The target is a bacterial hydrogenase maturation protease, an enzyme that trims the large subunit of a hydrogenase during its assembly.

Target sequence: MVDGNRLADAANRSPILVLGVGNILLRDEGVGVRVIEALREMPLPEGVELLDGGTAALDLVHSLAGRRKLIVVDAVQAGQEPGAVFRFTPDDLSWGGGEGLSLHQMGLLDGLAMADLLADGPPREVVVFGVQPGELGWGLDLSPAVAAAVSRVVRLVLDELGAGPAVGRLC

The site is mostly helical. Target L109, L112, A113, M114 and L117 form a hydrophobic surface, with the acidic D110 and D116 alongside. The target segment from P90 to G98 and the loop around P122 extend it.

The binder is a nanobody, numbered sequentially along its chain, with this starting sequence: EVQLVESGGGLVQPGGSLTLSCAASGFTFSLSVMAWYRQAPGKKRELVAYILILGTPNYMKSVKGRFTISRDNAKNSVYLQMNSLRAEDTAVYYCAASDSVELQLYWGQGTLVTVSS

Structure prediction before any mutation:
């Protein structure tokens, strides 16, 4: 009997995963995926993988497990102006016992927990960049405020990946 | 201190039913995925069922349709309703918690379920 457990692809995966989540059919809810699309046009440090996670966080458990670092980009309701960007960790979410968390945030927490249960454990470091949405109806276009935030989130992600002068000076 | 205390195990005839309970304390239960594992004599511990933070359940194939996992966040408790029990369900059943805040996996001490005529 072959044990096909959690180690099958570990040797070939990048230690850092940048994951965009959200539904691009619901305007600003897709901002995380739009940031991933923008990052694909940029030079990135070695050891970085980009992933369009869409809305299916549970299907991503094996992609999350065993990474050294996970950076998540998502639309997050935080009571701020549309397009506001903020950085947080899973520890920052524990303050109210889960009260006020969005469905996307709960899905991320499920995925991290499932990495422990089913695979090589969660990433050793997790950072979330949240963007306050303005428009959530059907449509492919981001609202102007959220669209303007995409380039700022891209830069924040690049800073998080290494902040090195080489990345910032290549423009 | 983290505690997971299972109860409800026992001896039951094939085709019978049992309900396992797990009372949890010492971690953020409402932000944890809860699970039941089992270990039969001479075998590896295996995942039986888990329930996500918002209550979506998942089951291994051999128990789907016979077992139901549920949670009660107000009581910090998770349950496993086991119906149509078979001899191969005989095992020590363990409650497990994957705490998404501390990123830690916690285990209970186990409760024995014996299915025998």
């Amino acid at each position: 009997m072959v044990d096909g457990n959690r180690l099958a692809d570990a040797a070939n995966r990048s230690p850092i995963l940048v994951l965009g989540v959200g539904n691009i059919l619901l305007r600003d809810e897709g901002v995380g995926v739009r940031v991933i699309e923008a990052l694909r046009e940029m030079p990135l440090p070695e050891g970085v993988e980009l992933l369009d996670g869409g809305t299916a966080a549970l299907d991503l458990v094996h992609s999350l497990a065993g990474r050294r670092k996970l950076i998540v980009v998502d639309a997050v309701q935080a009571g701020q102006e549309p397009g506001a960007v903020f950085r947080f960790t899973p520890d920052d979410l524990s303050w109210g016992g889960g009260e006020g968390l969005s469905l996307h945030q709960m899905g991320l927490l499920d995925g991290l927990a499932m990495a422990d249960l089913l695979a090589d454990g969660p990433p050793r470091e997790v950072v979330v960049f949240g963007v306050q949405p303005g428009e959530l109806g059907w449509g492919l276009d981001l609202s102007p405020a959220v669209a303007a935030a995409v380039s700022r989130v891209v830069r924040l992600v690049l800073d998080e990946l290494g902040a090195g002068p080489a990345v910032g000076r290549l423009c | 201190e983290v505690q997971l205390v299972e109860s409800g195990g026992g001896l039951v005839q094939p085709g019978g039913s049992l309900t396992l309970s797990c009372a949890a304390s010492g971690f953020t239960f409402s932000l944890s995925v809860m699970a039941w594992y089992r270990q039969a004599p001479g075998k590896k511990r295996e995942l039986v069922a888990y329930i996500l933070i918002l209550g979506t359940p998942n089951y291994m194939k051999s128990v789907k349709g016979r077992f139901t996992i549920s949670r009660d966040n107000a009581k910090n408790s998770v349950y496993l309703q086991m119906n149509s029990l078979r001899a191969e369900d005989t095992a020590v059943y363990y409650c497990a918690a994957s705490d998404s805040v501390e990123l830690q996996l916690y285990w209970g001490q186990g409760t024995l379920v014996t299915v025998s005529s």

All structures and binding changes described here are computed predictions, not measurements. Each variant is compared with the parent sequence, meaning the best design up to that point.

## Variant 1: S98->A

Binder S98, in CDR3, lies against target A113 and L117 and hydrogen-bonds to the A113 backbone. Relative to the parent sequence, S98->A is predicted to be detrimental to binding.

No reliable bound arrangement emerges, and the swap is dropped. Losing the hydrogen bond may be costly when the rest of the loop stays the same.

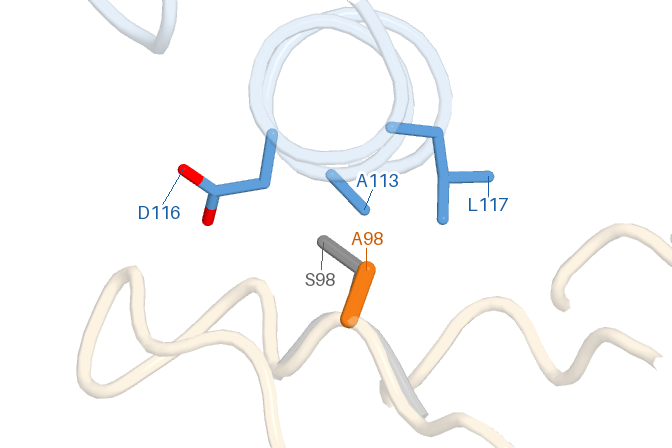
S98->A beside target A113, D116 and L117, with the old side chain gray, the new one orange and target residues blue. Here and below, any dashes link polar atoms that lie close in one sampled model; the description keeps to bonds found in a majority of the models.

## Variant 2: V101->S + L105->A

Binder V101 rests on target S94, while binder L105 only grazes target D116 and L117. These CDR3 swaps leave predicted binding about as it is.

Serine makes only faint contact, and the alanine backbone hydrogen-bonds to target D116. Hydrogen bonds form and break elsewhere too, so gains and losses may cancel. The parent sequence stays.

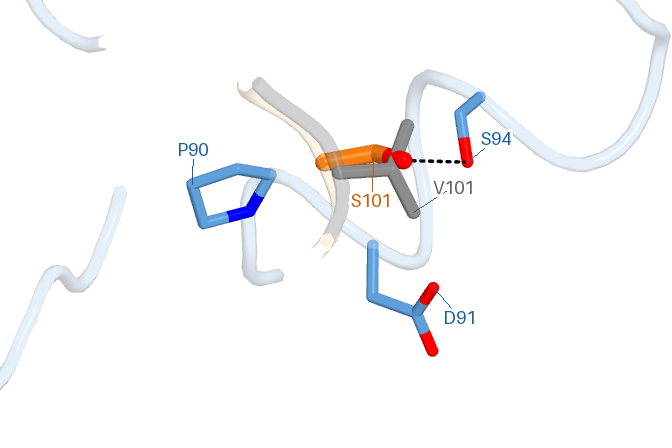
V101->S near target P90, D91 and S94.

## Variant 3: L54->I + V101->Y + L105->D

Binder L54, in CDR2, touches target M106, while binder V101 meets target S94 and binder L105 skims target D116 and L117. For this variant, the predicted affinity declines.

Its placement is uncertain, and it is set aside. Aspartate near target D116 could be repelled, although the other swaps may share the blame.

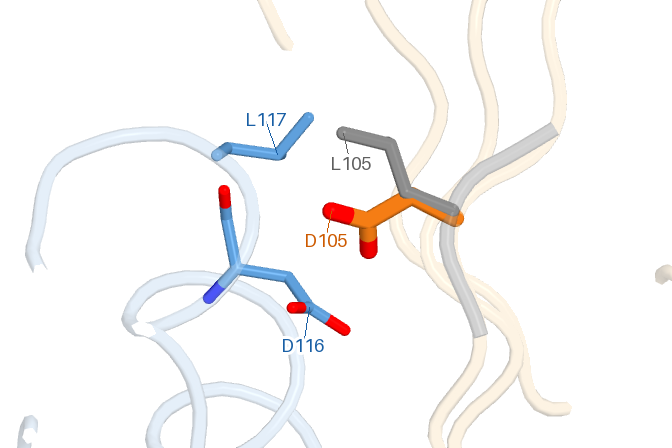
L105->D overlaid on the parent's pose, near target D116 and L117.

## Variant 4: L54->W + L103->Y

Binder L54 contacts target M106, and binder L103, in CDR3, contacts target L112 and P122. After these swaps, the modelled interface is plausibly less stable.

There is no dependable structure to inspect. One or both aromatic rings may be too bulky for a space that suits leucine, and both leucines stay.

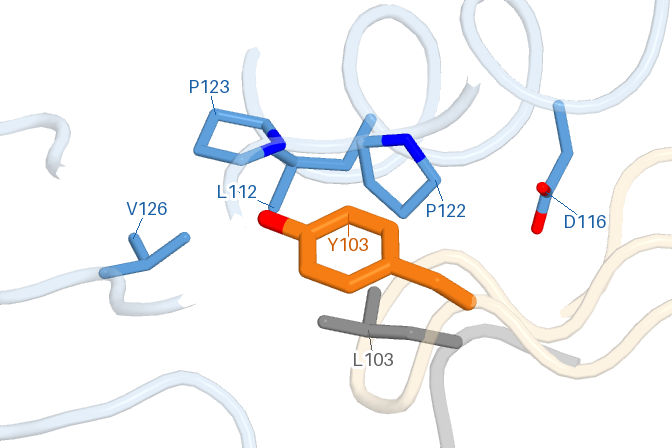
L103->Y overlaid on the parent's pose, among target L112, D116, P122 and V126.

## Variant 5: V101->L

Binder V101 sits against target S94. Lengthening it to leucine is expected to be neutral for binding.

Leucine reaches target L93 as well as S94, but binder L31 and I53 lose touch with target M106. The trade appears even, so the parent sequence is unchanged.

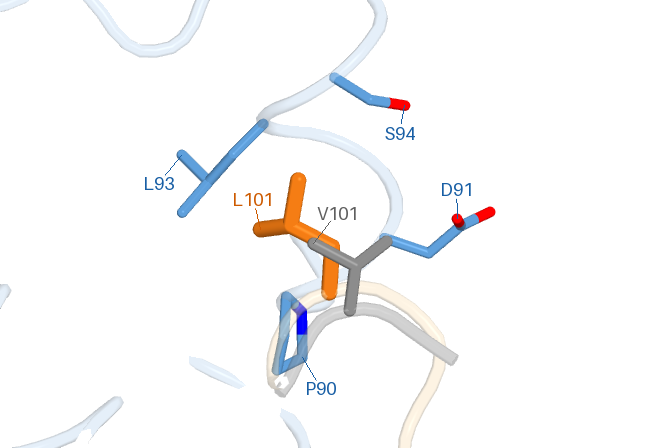
V101->L beside target P90, D91, L93 and S94.

## Variant 6: L31->F + S98->F

Binder L31, in CDR1, touches target S94, G97, G98 and M106, and binder S98 sits on target A113 and L117. Placing phenylalanine at both positions weakens predicted binding.

The complex cannot be modelled with confidence, and neither swap is kept. A ring in place of the small serine probably crowds the target helix, though that swap is not tested alone.

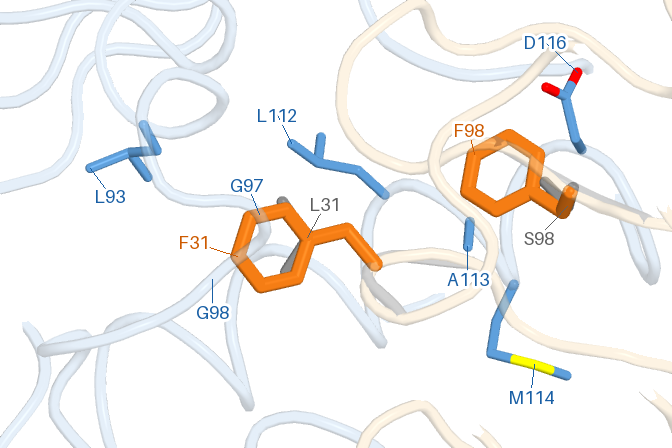
L31->F + S98->F overlaid on the parent's pose, near target G97, G98, L112 and A113.

## Variant 7: I53->R + L103->T

Binder I53, in CDR2, contacts target M106, L109 and D110, and its backbone hydrogen-bonds to D110. Binder L103 leans on target L112 and P122. The computed affinity of this variant falls.

No trustworthy pose results, and the parent sequence stands. Both swaps put polar groups where hydrophobic side chains meet the target, which may outweigh any attraction between arginine and target D110.

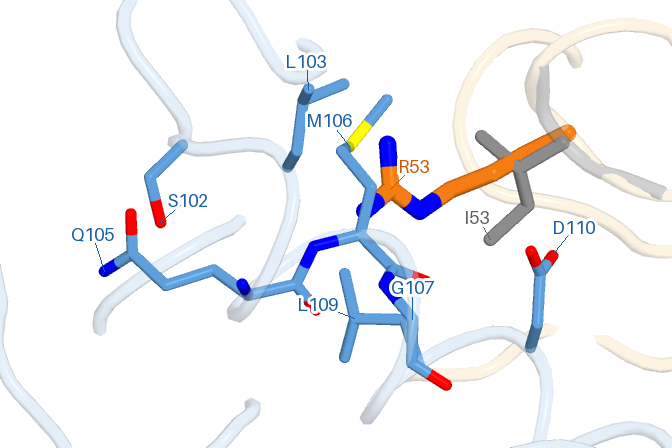
I53->R overlaid on the parent's pose, near target M106, L109 and D110.

## Variant 8: S98->A + S100->A + V101->L

In CDR3, binder S98 touches target A113 and L117, binder S100 touches target L109, and binder V101 touches target S94. The modelled interface after these swaps is plausibly more stable, and this becomes the parent sequence.

Both alanines keep the packing of the serines, without the hydrogen bond to target A113. The new leucine meets target L109, and binder L105 settles onto target L117, while CDR1 loses some contact. Alone, S98->A is unfavorable and V101->L neutral, so the gain seems to come from S100->A or from the combination. Less polar side chains may let the loop sit better on the hydrophobic helix.

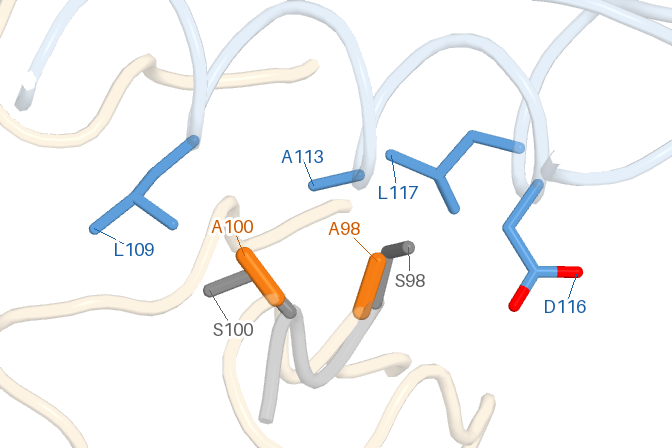
S98->A + S100->A against target L109, A113, D116 and L117.

## Variant 9: Y50->W + L52->D

In CDR2, binder Y50 covers target M114 and L118, and binder L52 contacts target L58, D110 and M114. The pair of swaps is predicted to be strongly detrimental to binding.

The variant has no credible pose and is discarded. Aspartate would bring negative charge beside target D110 while removing hydrophobic contact, and tryptophan may fit poorly too.

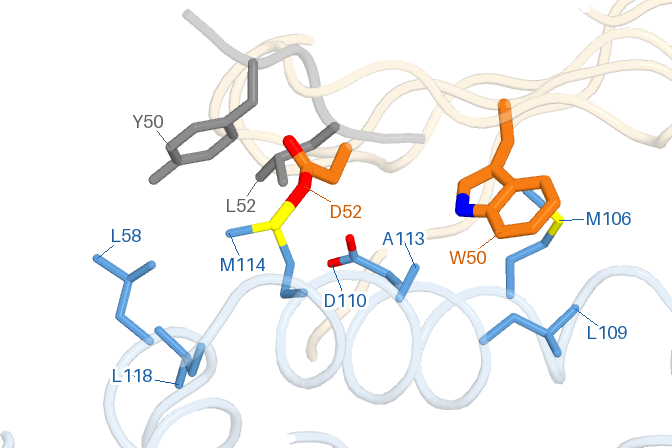
Y50->W + L52->D near target L58, D110, M114 and L118.

## Variant 10: Q104->R + L105->K

Binder Q104 brushes target D116, and binder L105 rests on target L117. These two basic swaps in CDR3 strengthen predicted binding, and both are carried forward.

Lysine lies against target D116 and hydrogen-bonds to its backbone, while arginine hardly touches it. Binder A100 also gains contact with target L112. No salt bridge appears, but added positive charge plausibly suits this acidic edge. The share of each swap is unknown.

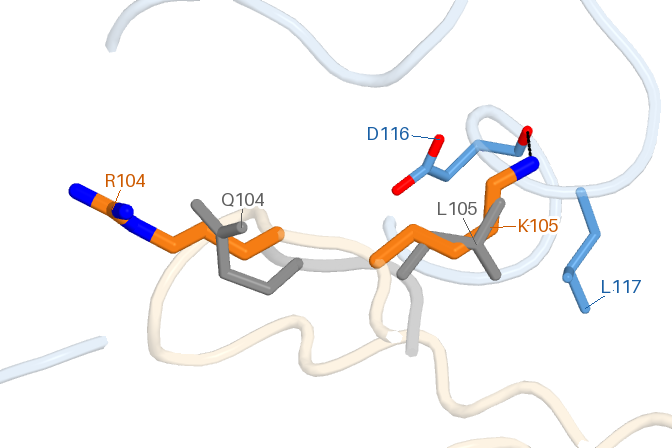
Q104->R + L105->K beside target D116 and L117.

## Variant 11: L31->E + I53->V

Binder L31 now touches target L101, while binder I53 contacts target L109 and D110 and retains its backbone hydrogen bond. For this variant, predicted affinity drops sharply.

No convincing complex forms, and the swaps are dropped. Glutamate may be ill suited to a hydrophobic contact, and valine may be too short to cover target L109.

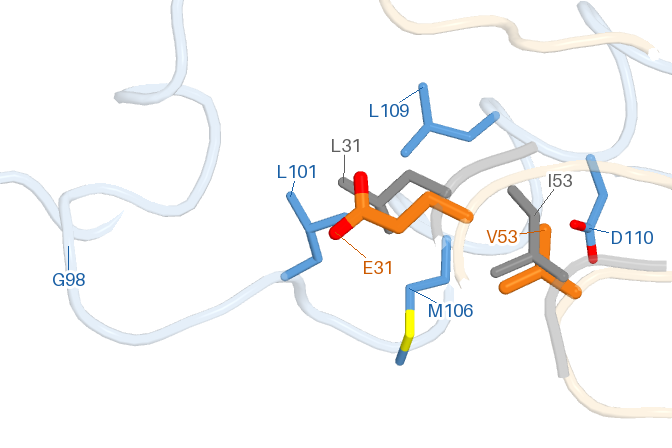
L31->E + I53->V near target G98, L101, M106, L109 and D110.

## Variant 12: Y50->N

Binder Y50 spans target M114, L117 and L118. With asparagine there, the interface is predicted to be far less stable, so tyrosine stays.

The new contacts cannot be established, but this single swap shows that the position matters. A short polar side chain probably cannot replace the ring's broad cover of the hydrophobic patch.

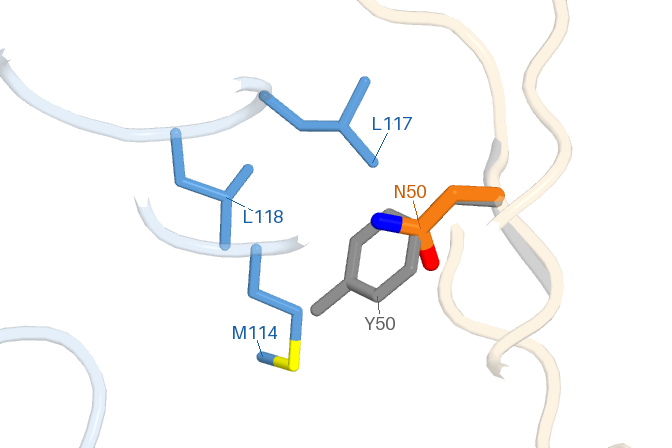
Y50->N overlaid on the parent's pose, facing target M114, L117 and L118.

## Variant 13: L101->V + E102->R + K105->A

Binder L101 touches target P90, S94 and L109 and shares a backbone hydrogen bond with target D91. Binder E102 sits near the like charge of D91, and binder K105 engages target D116. Together, the swaps are expected to harm binding.

Valine meets target D91 and S94 but loses P90, L109 and the hydrogen bond. Arginine scarcely reaches D91, and alanine holds target D116 only through a backbone hydrogen bond. Lost packing may outweigh the relief of charge repulsion. The parent sequence is retained.

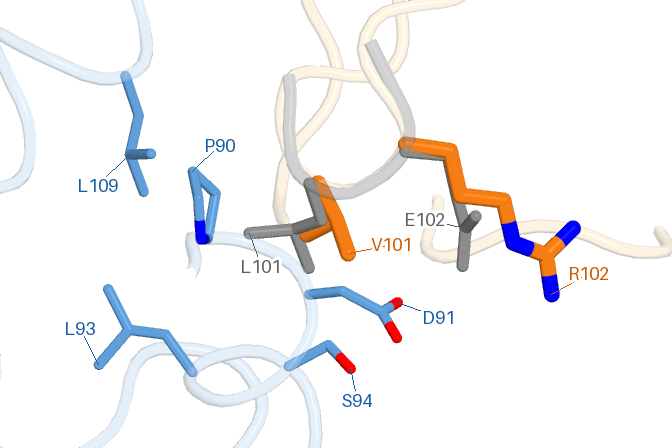
L101->V + E102->R near target P90, D91, L93, S94 and L109.

## Variant 14: E102->R

Binder E102 holds its negative charge close to target D91. Reversing this CDR3 charge greatly strengthens predicted binding, giving a new parent sequence.

Arginine forms a salt bridge with D91, and binder L101 adds contact with target L93. Turning repulsion into attraction is the likely reason. The same swap makes no bridge in variant 13, which suggests that it needs binder L101, K105 or both to position the loop.

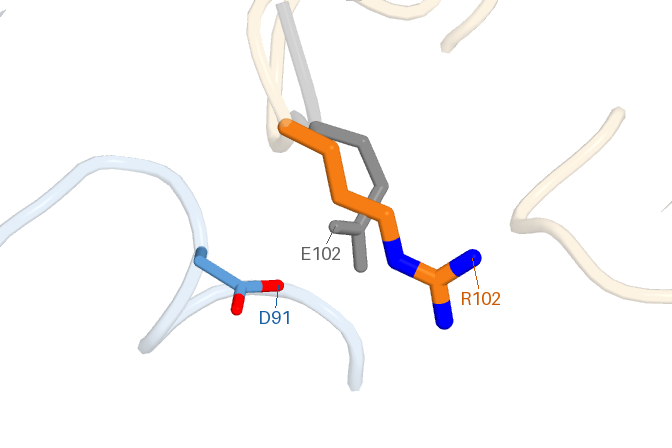
E102->R beside target D91.

## Variant 15: I53->R + L101->S + K105->A

Binder I53 contacts target L109 and D110, and binder K105 contacts target D116. Binder L101 nestles among target P90, L93, S94 and L109. The computed affinity for this variant declines steeply.

It yields no reliable pose and is not kept. Removing hydrophobic side chains from both CDR2 and CDR3 probably uncovers the area around target L109, though no single swap can be blamed.

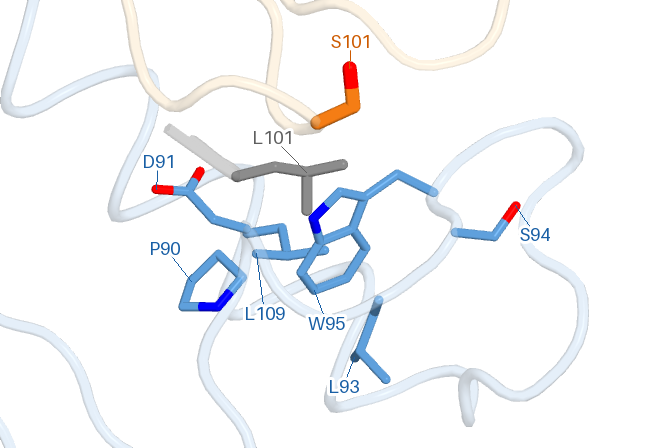
L101->S among target P90, D91, L93, S94 and L109.

## Variant 16: L54->G + L101->V

Binder L54 touches target M106, while binder L101 contacts target P90, L93, S94 and L109 and bonds to the D91 backbone. After these swaps, the modelled interface is plausibly less stable.

Glycine all but loses M106, and valine again touches only target D91 and S94, without the hydrogen bond. Both replacements seem too short to maintain the packing, and neither is adopted.

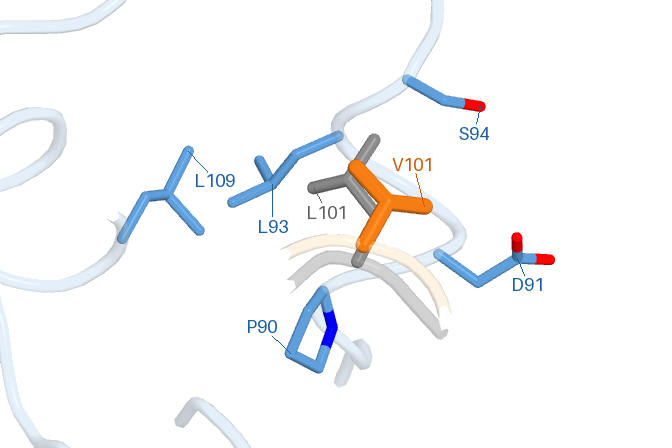
L101->V near target P90, D91, L93, S94 and L109.

## The resulting design

The best design is variant 14, predicted to bind far better than the starting nanobody, with a confidently modelled interface. It carries S98->A + S100->A + V101->L + E102->R + Q104->R + L105->K.

Final sequence: EVQLVESGGGLVQPGGSLTLSCAASGFTFSLSVMAWYRQAPGKKRELVAYILILGTPNYMKSVKGRFTISRDNAKNSVYLQMNSLRAEDTAVYYCAAADALRLRKYWGQGTLVTVSS

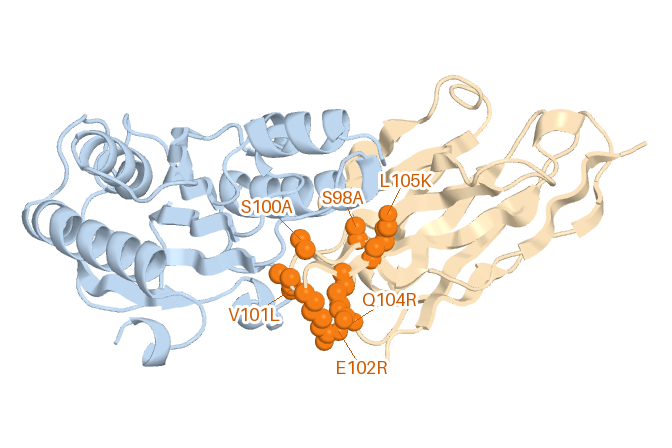
The whole final complex, with the target pale blue, the binder pale orange and the side chains that differ from the start as orange spheres.

## What this target wants

The predictions favor hydrophobic cover over the target's helical surface from M106 to L118. Binder Y50, on target M114, L117 and L118, has the clearest support. Binder L31, L52, I53, L54 and L103 also appear worth keeping, although each is changed only alongside other swaps. Binder V33, A35 and Y37 gather around target L117 and remain untested.

In CDR3, the favored combination is small nonpolar residues at binder positions 98 and 100 with leucine at 101, long enough to span target P90, L93 and L109. Positive charge is favored at the acidic edges, above all binder R102 opposite target D91, and also binder R104 and K105 together near target D116.

The predictions argue against charged or small polar residues on the hydrophobic contacts, and against acidic residues near target D91, D110 or D116. Variants that add aromatic bulk, or that shorten binder L101 in the reworked loop, also fare worse, though always with other swaps present. CDR3 swaps are best judged in combination, since the same swap can appear in both a better and a worse design.